The target is a BRCT domain-containing protein from Neisseriaceae.

Target sequence: MYIQFIYTNKEGITAEKNVRGISANETHLQAFDSKEKIVKTFILNSIQNSEITIQETGEIITVKNLDKYLPLFEPSYPKKNRHPDKLQICFTGFSKERRDYLEELANNIDMLWVTKQAGKNLKILVCGNNAGPKKIDQAIENKATIWNEGNFLEWIEKTIT

Starting minibinder sequence: HLSEKERKKLYDELLSLTRREIRKYEAKGGEEAEDEVDILKRVERVLLKAGPSSEIFKNAVNSVEDKDAPSQLFFFKNNLEDLEDEAAKLN

The predicted pose of the binder on its target:
Amino acid sequence: MYIQFIYTNKEGITAEKNVRGISANETHLQAFDSKEKIVKTFILNSIQNSEITIQETGEIITVKNLDKYLPLFEPSYPKKNRHPDKLQICFTGFSKERRDYLEELANNIDMLWVTKQAGKNLKILVCGNNAGPKKIDQAIENKATIWNEGNFLEWIEKTIT
Amino acid sequence: HLSEKERKKLYDELLSLTRREIRKYEAKGGEEAEDEVDILKRVERVLLKAGPSSEIFKNAVNSVEDKDAPSQLFFFKNNLEDLEDEAAKLN
């Protein structure tokens, strides 16, 4: 999604920015700056009038509503798998003690790489009873396999025997 | 453009902010806070390995419009895997 906004930096320089949105949170925006031909990070509160124009449609949106448009951002292309010889696995929805135990079991298996995040290279999400929708939605978006604890424990037993 | 002295100051502020955020989330507790602590500790490790004079940090400063620690922390968190890969090459 291509956007335009007026930005005043900390030196007081005001300029029009024409950028392709990559990502944002509640305070910052990362985007590709077409004029400088580099990725830049901007402070959302430094956007004039909190107004962002969608270049494709001319629609004006507010910084406060930007989160509703983030699915239209084109994030970084899928990153190379940094652990190609390992399966990335994440555990969610467990007590701290249970999560720590399951992670330690996984850490003792050479073909597994334990992560805390359901990132783009995630292969397996193991869900406990309190698993929230955020990590589940991320895992589905990233095409990871979703297991319960029993699936994981059964897999370990098969793999180590 | 930042001088070496200004870049060192920004690096020190970023490292201090990263460490304060770690303590904040460690005190908060819960799975979401634990996940944030993991991200922040990884940022800290990259900063300590790279240092203020590294190309990693110089490029990070150039990729942020407003040269302040919160904006730098967002950049590090948002590009963490790439920055970790770059730091690994410094052996």

The structures here are predicted, and the binding outcomes are computed from them rather than measured.

## Mutant 1: E81D

Problem: What happens when Glu81, in the binder's fourth helix, is shortened to aspartate?

Solution: Predicted binding is improved, and E81D enters the baseline. Asp81 keeps the salt bridge to target Arg82, and binder Glu84 now pairs with that arginine too. The added attraction may explain the gain, even though the binder's positive Arg42 also comes near Arg82.

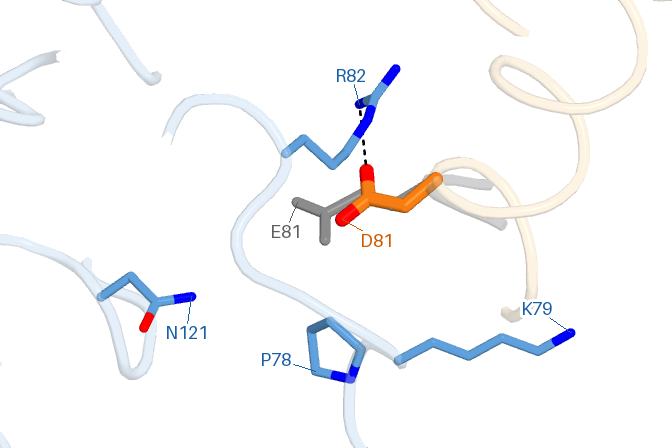
E81D is shown with the old side chain in gray, the new one in orange, and target residues including Lys79 and Arg82 in blue. These views use one predicted model apiece and draw its polar contacts as dashes; the discussion ignores those that don't recur across predictions.

## Mutant 2: D35E/E65D

Problem: What follows from lengthening Asp35 in the binder's second helix while shortening Glu65 in its loop?

Solution: Predicted binding is essentially unchanged, so the baseline stays. Glu35 keeps the salt bridge to target Lys135 but loses Arg99. Asp65 gives up salt bridges to target Lys17 and Lys40, and its backbone pairing moves from Thr41 to Val39 as the pose shifts. The new arrangement may offset the losses.

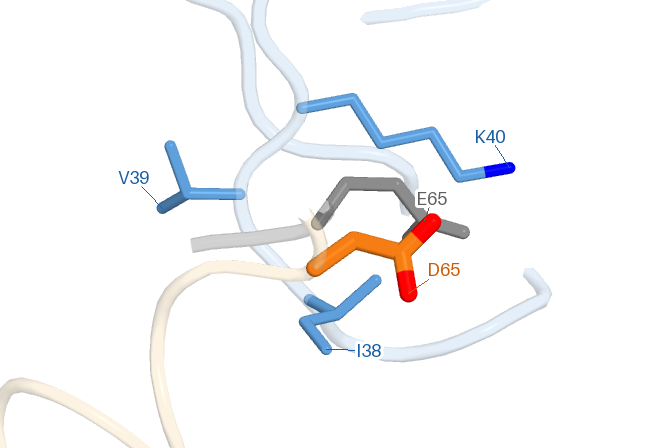
E65D appears beside target Ile38, Val39 and Lys40, with the old binder laid onto the new pose.

## Mutant 3: D35E

Problem: How does the binder fare with D35E alone?

Solution: It is far less likely to bind, by the model, and the swap is dropped. Asp35 pairs with target Arg99 and Lys135, whereas Glu35 keeps Lys135, rests against Lys116 and makes a backbone hydrogen bond to Gln117. Losing Arg99 may contribute, but mutant 2 tolerates the same loss.

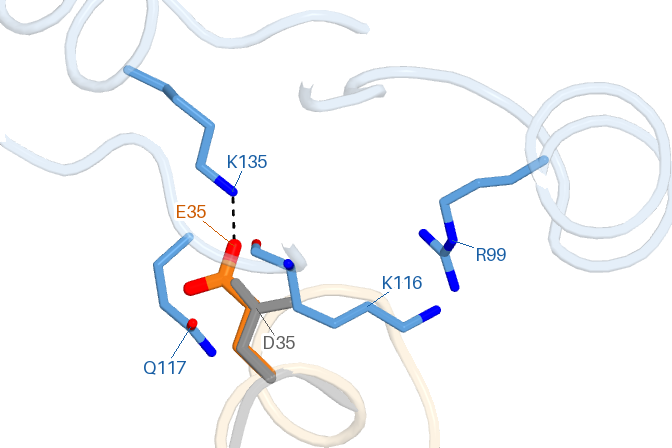
D35E is shown among target Arg99, Lys116, Gln117 and Lys135.

## Mutant 4: V64T/D82E

Problem: What comes of making the binder's loop residue Val64 a threonine and lengthening Asp82 in its fourth helix?

Solution: The pair is predicted to strengthen binding and is carried forward. Thr64 lies against target Thr41, as the similarly shaped valine does. Glu82 reaches target Tyr77, while the shorter Asp82 has no consistent partner. That reach may help, but neither swap is tested alone.

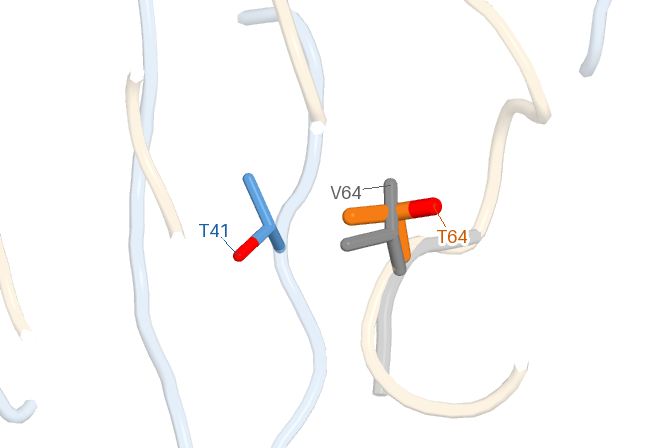
V64T is shown next to target Thr41.

## Mutant 5: Q72L

Problem: Does it matter if polar Gln72, in the binder's fourth helix, becomes leucine?

Solution: This mutant is more likely to bind, by the model, and becomes the baseline. Neither side chain has a lasting contact with the target. Elsewhere, binder Glu65 settles against target Asn9 and binder Thr64 leaves target Thr41. These contacts do not clearly explain the gain, which may be indirect.

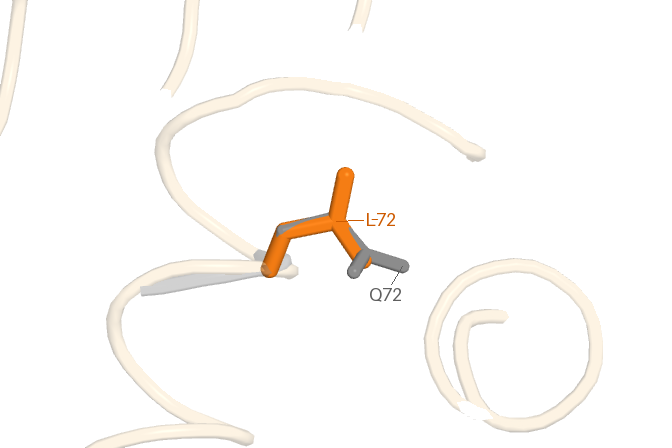
Q72L is shown with no target residue near enough to draw.

## Mutant 6: E31L/D35E

Problem: What if the binder's second helix takes leucine at position 31 along with glutamate at 35?

Solution: Predicted binding is sharply reduced, and the baseline stands. Glu31 hydrogen-bonds to target Thr92 and the Gly93 backbone and pairs with Arg99 and Lys135. Leucine can do none of this and merely lies against Gly93, Phe94, Ser95 and Asn130. Binder Glu35 takes over the hydrogen bonds, but positions 31, 34 and 35 all lose their salt bridges to target Arg99, a plausible cause of the drop.

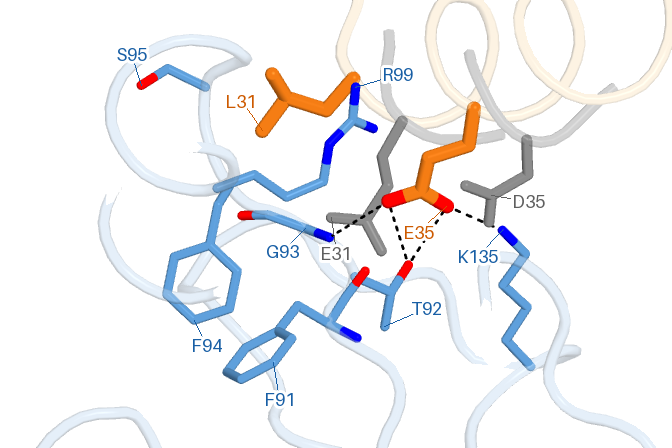
E31L/D35E is shown with target Thr92, Gly93, Phe94, Arg99 and Lys135.

## Mutant 7: D85S

Problem: What is the effect of serine in place of Asp85 in the binder's fourth helix?

Solution: The swap is predicted to weaken binding and is not kept. Neutral Ser85 touches target Arg82 but cannot replace aspartate's salt bridge, and binder Asp81 loses that arginine too. A new backbone hydrogen bond from binder Asn78 to target Lys79 apparently does not compensate.

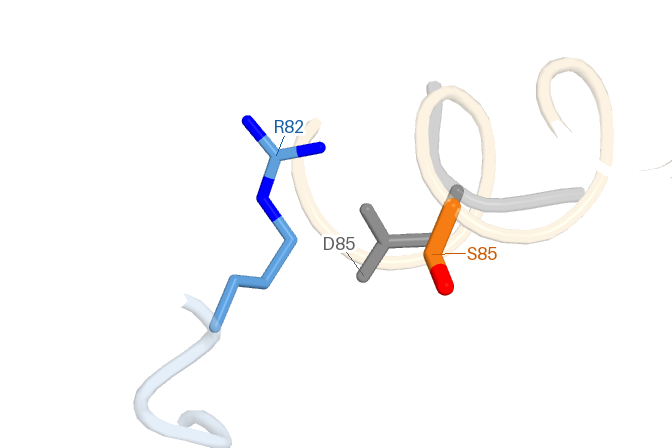
D85S is shown beside target Arg82.

## Mutant 8: E31R/D66Q

Problem: How does the binder respond to arginine at helix position 31 and glutamine at loop position 66?

Solution: It is much less likely to bind, by the model, and both swaps are discarded. No reliable pose emerges, so the new contacts are unknown. E31R reverses a charge that faces target Arg99 and Lys135, while D66Q alters a residue that hydrogen-bonds to target Tyr7 and the Lys10 backbone. Either could be responsible.

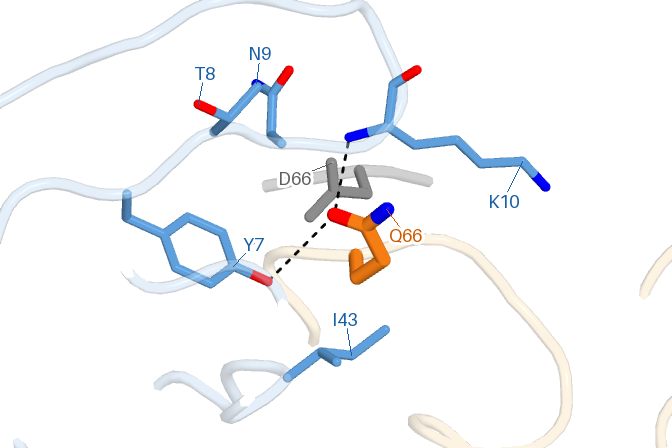
D66Q is shown with target Tyr7, Asn9, Lys10 and Ile43.

## Mutant 9: E65L

Problem: What does leucine do in place of Glu65 in the binder's loop?

Solution: It is predicted to impair binding severely, so Glu65 stays. Leucine still lies against target Tyr7 and Phe42, but the salt bridges to Lys17 and Lys40, the hydrogen bond to Asn9 and the backbone pairing with Thr41 disappear. Nonpolar contact alone seems insufficient here. Mutant 2 also loses those salt bridges, but retains an acid and finds another backbone pairing.

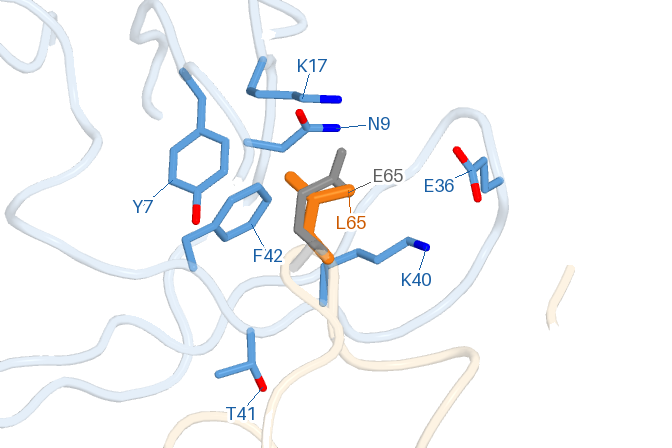
E65L is shown among target Tyr7, Asn9, Lys17, Lys40, Thr41 and Phe42.

## Mutant 10: F74N

Problem: What happens when aromatic Phe74, in the binder's fourth helix, becomes a small, polar asparagine?

Solution: Predicted binding is about the same, and the baseline keeps Phe74. The ring covers target Asn25, His28, Gln30 and Thr41, while asparagine reaches only His28. Binder Asn78 and Asn79 pick up contacts with target Gln30, which may make up the difference.

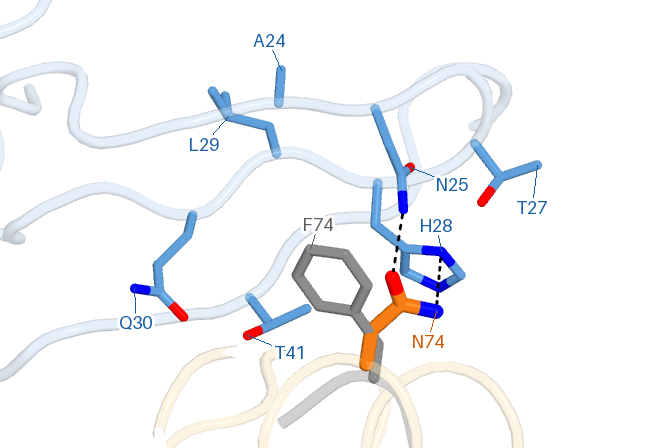
F74N is shown near target Asn25, His28, Gln30 and Thr41.

## Mutant 11: E34D

Problem: Does shortening Glu34 in the binder's second helix make a difference?

Solution: Predicted binding is effectively unchanged, and the swap is not adopted. Glu34 rests on target Lys96 and pairs with Arg99, whereas Asp34 only grazes Lys96. This salt bridge appears dispensable, perhaps because binder Glu31 and Asp35 still engage the same arginine.

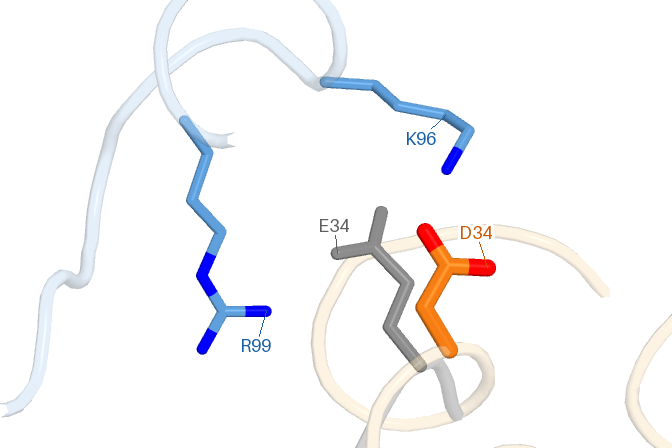
E34D is shown with target Lys96 and Arg99.

## Mutant 12: D35E

Problem: What does D35E do now that the baseline also carries V64T/D82E and Q72L?

Solution: It leaves predicted binding about level, and Asp35 remains. As in mutant 3, Glu35 loses target Arg99, keeps Lys135 and gains a backbone hydrogen bond to Gln117, so these contacts do not explain the different outcomes. Tolerance on this baseline suggests that the drop in mutant 6 comes from E31L, alone or in combination.

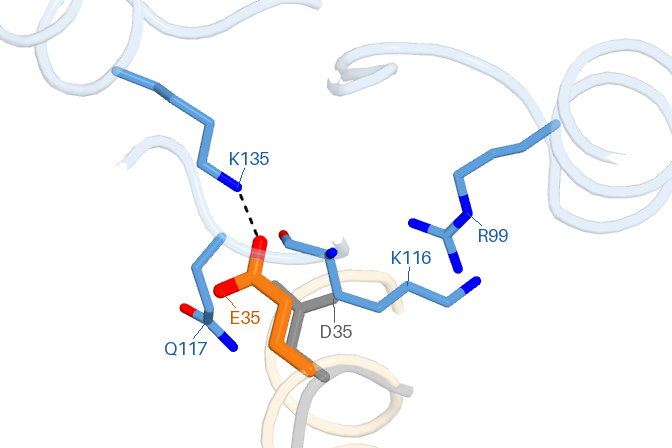
D35E appears alongside target Arg99, Lys116, Gln117 and Lys135.

## Mutant 13: E31T/F75N

Problem: What results from threonine at position 31 in the binder's second helix and asparagine at 75 in its fourth?

Solution: Predicted binding is reduced, and neither swap is kept. Thr31 touches target Gly93 and Phe94 and hydrogen-bonds to the Asn130 backbone, but lacks glutamate's salt bridges to Arg99 and Lys135. Binder position 75 only brushes the target before and after. The lost charge is the likelier cause, though the swaps are not separated.

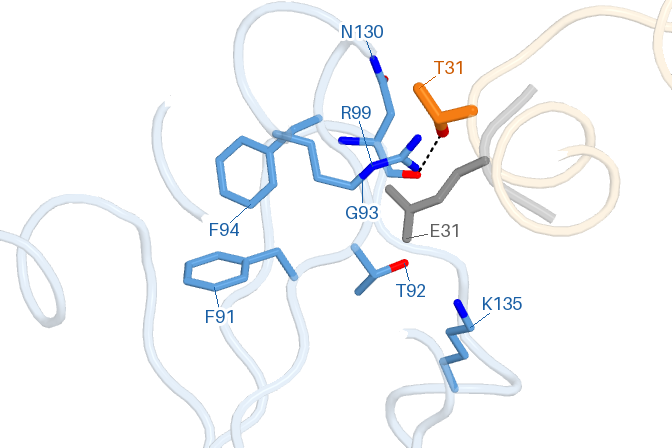
E31T is shown among target Gly93, Phe94, Arg99, Asn130 and Lys135.

## Mutant 14: E34V/D66L

Problem: What if the binder's helical Glu34 and loop residue Asp66 both become hydrophobic?

Solution: The pair is predicted to weaken binding greatly and is set aside. The binder cannot be placed with confidence, leaving only the old contacts as clues. Mutant 11 suggests that Glu34's salt bridge is expendable, so suspicion falls on losing Asp66's hydrogen bonds to target Tyr7 and Lys10. However, valine suits helices poorly and could also contribute.

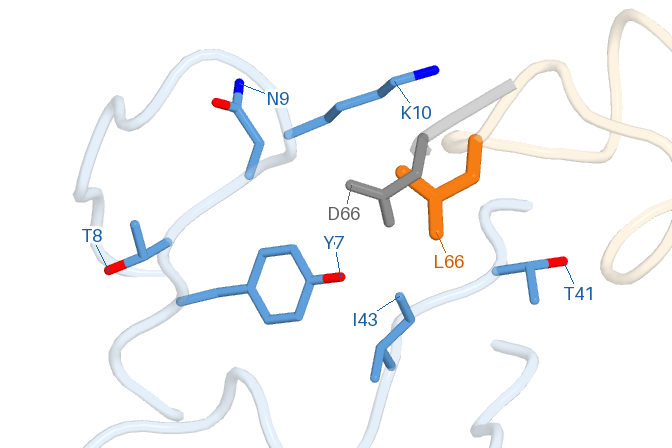
D66L is shown with target Tyr7, Asn9, Lys10 and Ile43.

## Mutant 15: D68E

Problem: How does lengthening Asp68 in the binder's loop play out?

Solution: The mutant is less likely to bind, by the model, so Asp68 is retained. Glu68 preserves the salt bridge to target Lys10 but leans on Ile43 instead of that lysine. With the charge unchanged, the shorter acid may simply fit better.

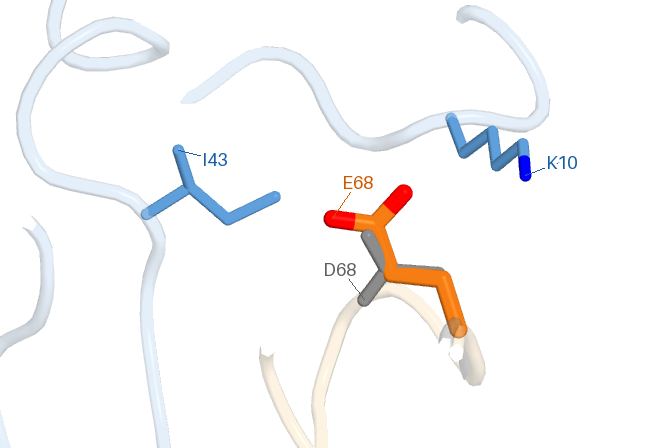
D68E is shown beside target Lys10 and Ile43.

## Mutant 16: D81N

Problem: What happens when Asp81, in the binder's fourth helix, becomes its amide counterpart?

Solution: Predicted binding is reduced, and the baseline holds. Asn81 still touches target Arg82 but forms no salt bridge. Since the side chains are nearly the same size, charge seems to matter here, and mutant 1 favors aspartate over glutamate to supply it.

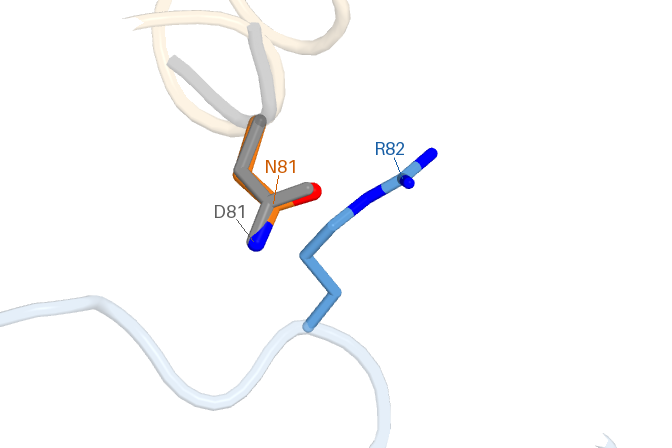
D81N is shown next to target Arg82.

## Mutant 17: E84R

Problem: What does reversing the charge of Glu84 in the binder's fourth helix do?

Solution: The swap is predicted to impair binding and is left out. Glu84 pairs with target Arg82, whereas Arg84 finds no regular partner. Lost attraction probably contributes, and binder Glu31 also loses its salt bridge to target Arg99.

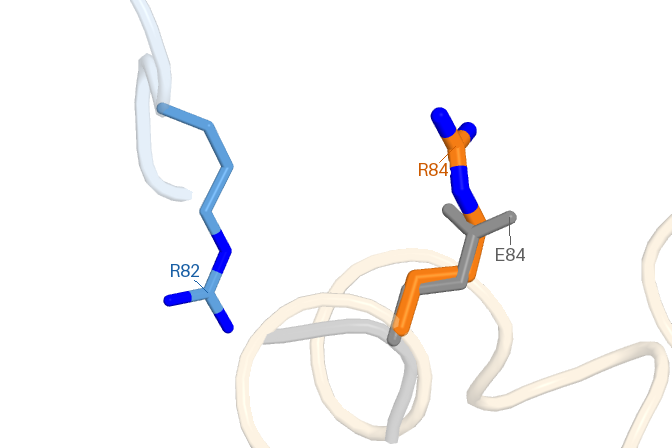
E84R is shown with target Arg82.

## What this target wants

The best design is mutant 5, which carries V64T/Q72L/D81's parent swap E81D together with D82E. Its predicted binding is greatly improved over the start, and its interface is modelled with confidence.

Final sequence: HLSEKERKKLYDELLSLTRREIRKYEAKGGEEAEDEVDILKRVERVLLKAGPSSEIFKNAVNSTEDKDAPSLLFFFKNNLDELEDEAAKLN

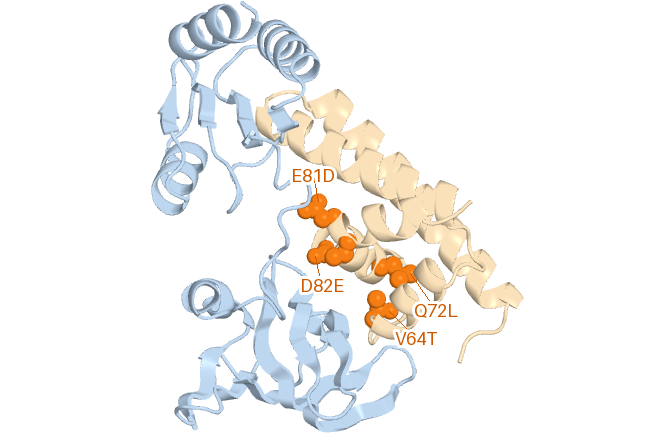
The final complex shows the target in pale blue and the binder in pale orange, with side chains that differ from the start as orange spheres.

The predictions favor acidic binder residues facing the target's basic patches. In the second helix, they favor Glu31, which links target Thr92, Gly93, Arg99 and Lys135, with aspartate the safer choice at binder position 35. In the loop, they favor Glu65, Asp66 and a short acid at 68, along with backbone pairing to the target strand around Thr41. In the fourth helix, they favor Asp81, Glu84 and Asp85 gathered around target Arg82.

Binder Leu72 and the Thr64/Glu82 pair are also favored, for less certain reasons, while positions 34 and 74 tolerate aspartate and asparagine respectively. The predictions argue against neutralizing or reversing the key acids, and especially against trading their polar contacts for hydrophobic ones.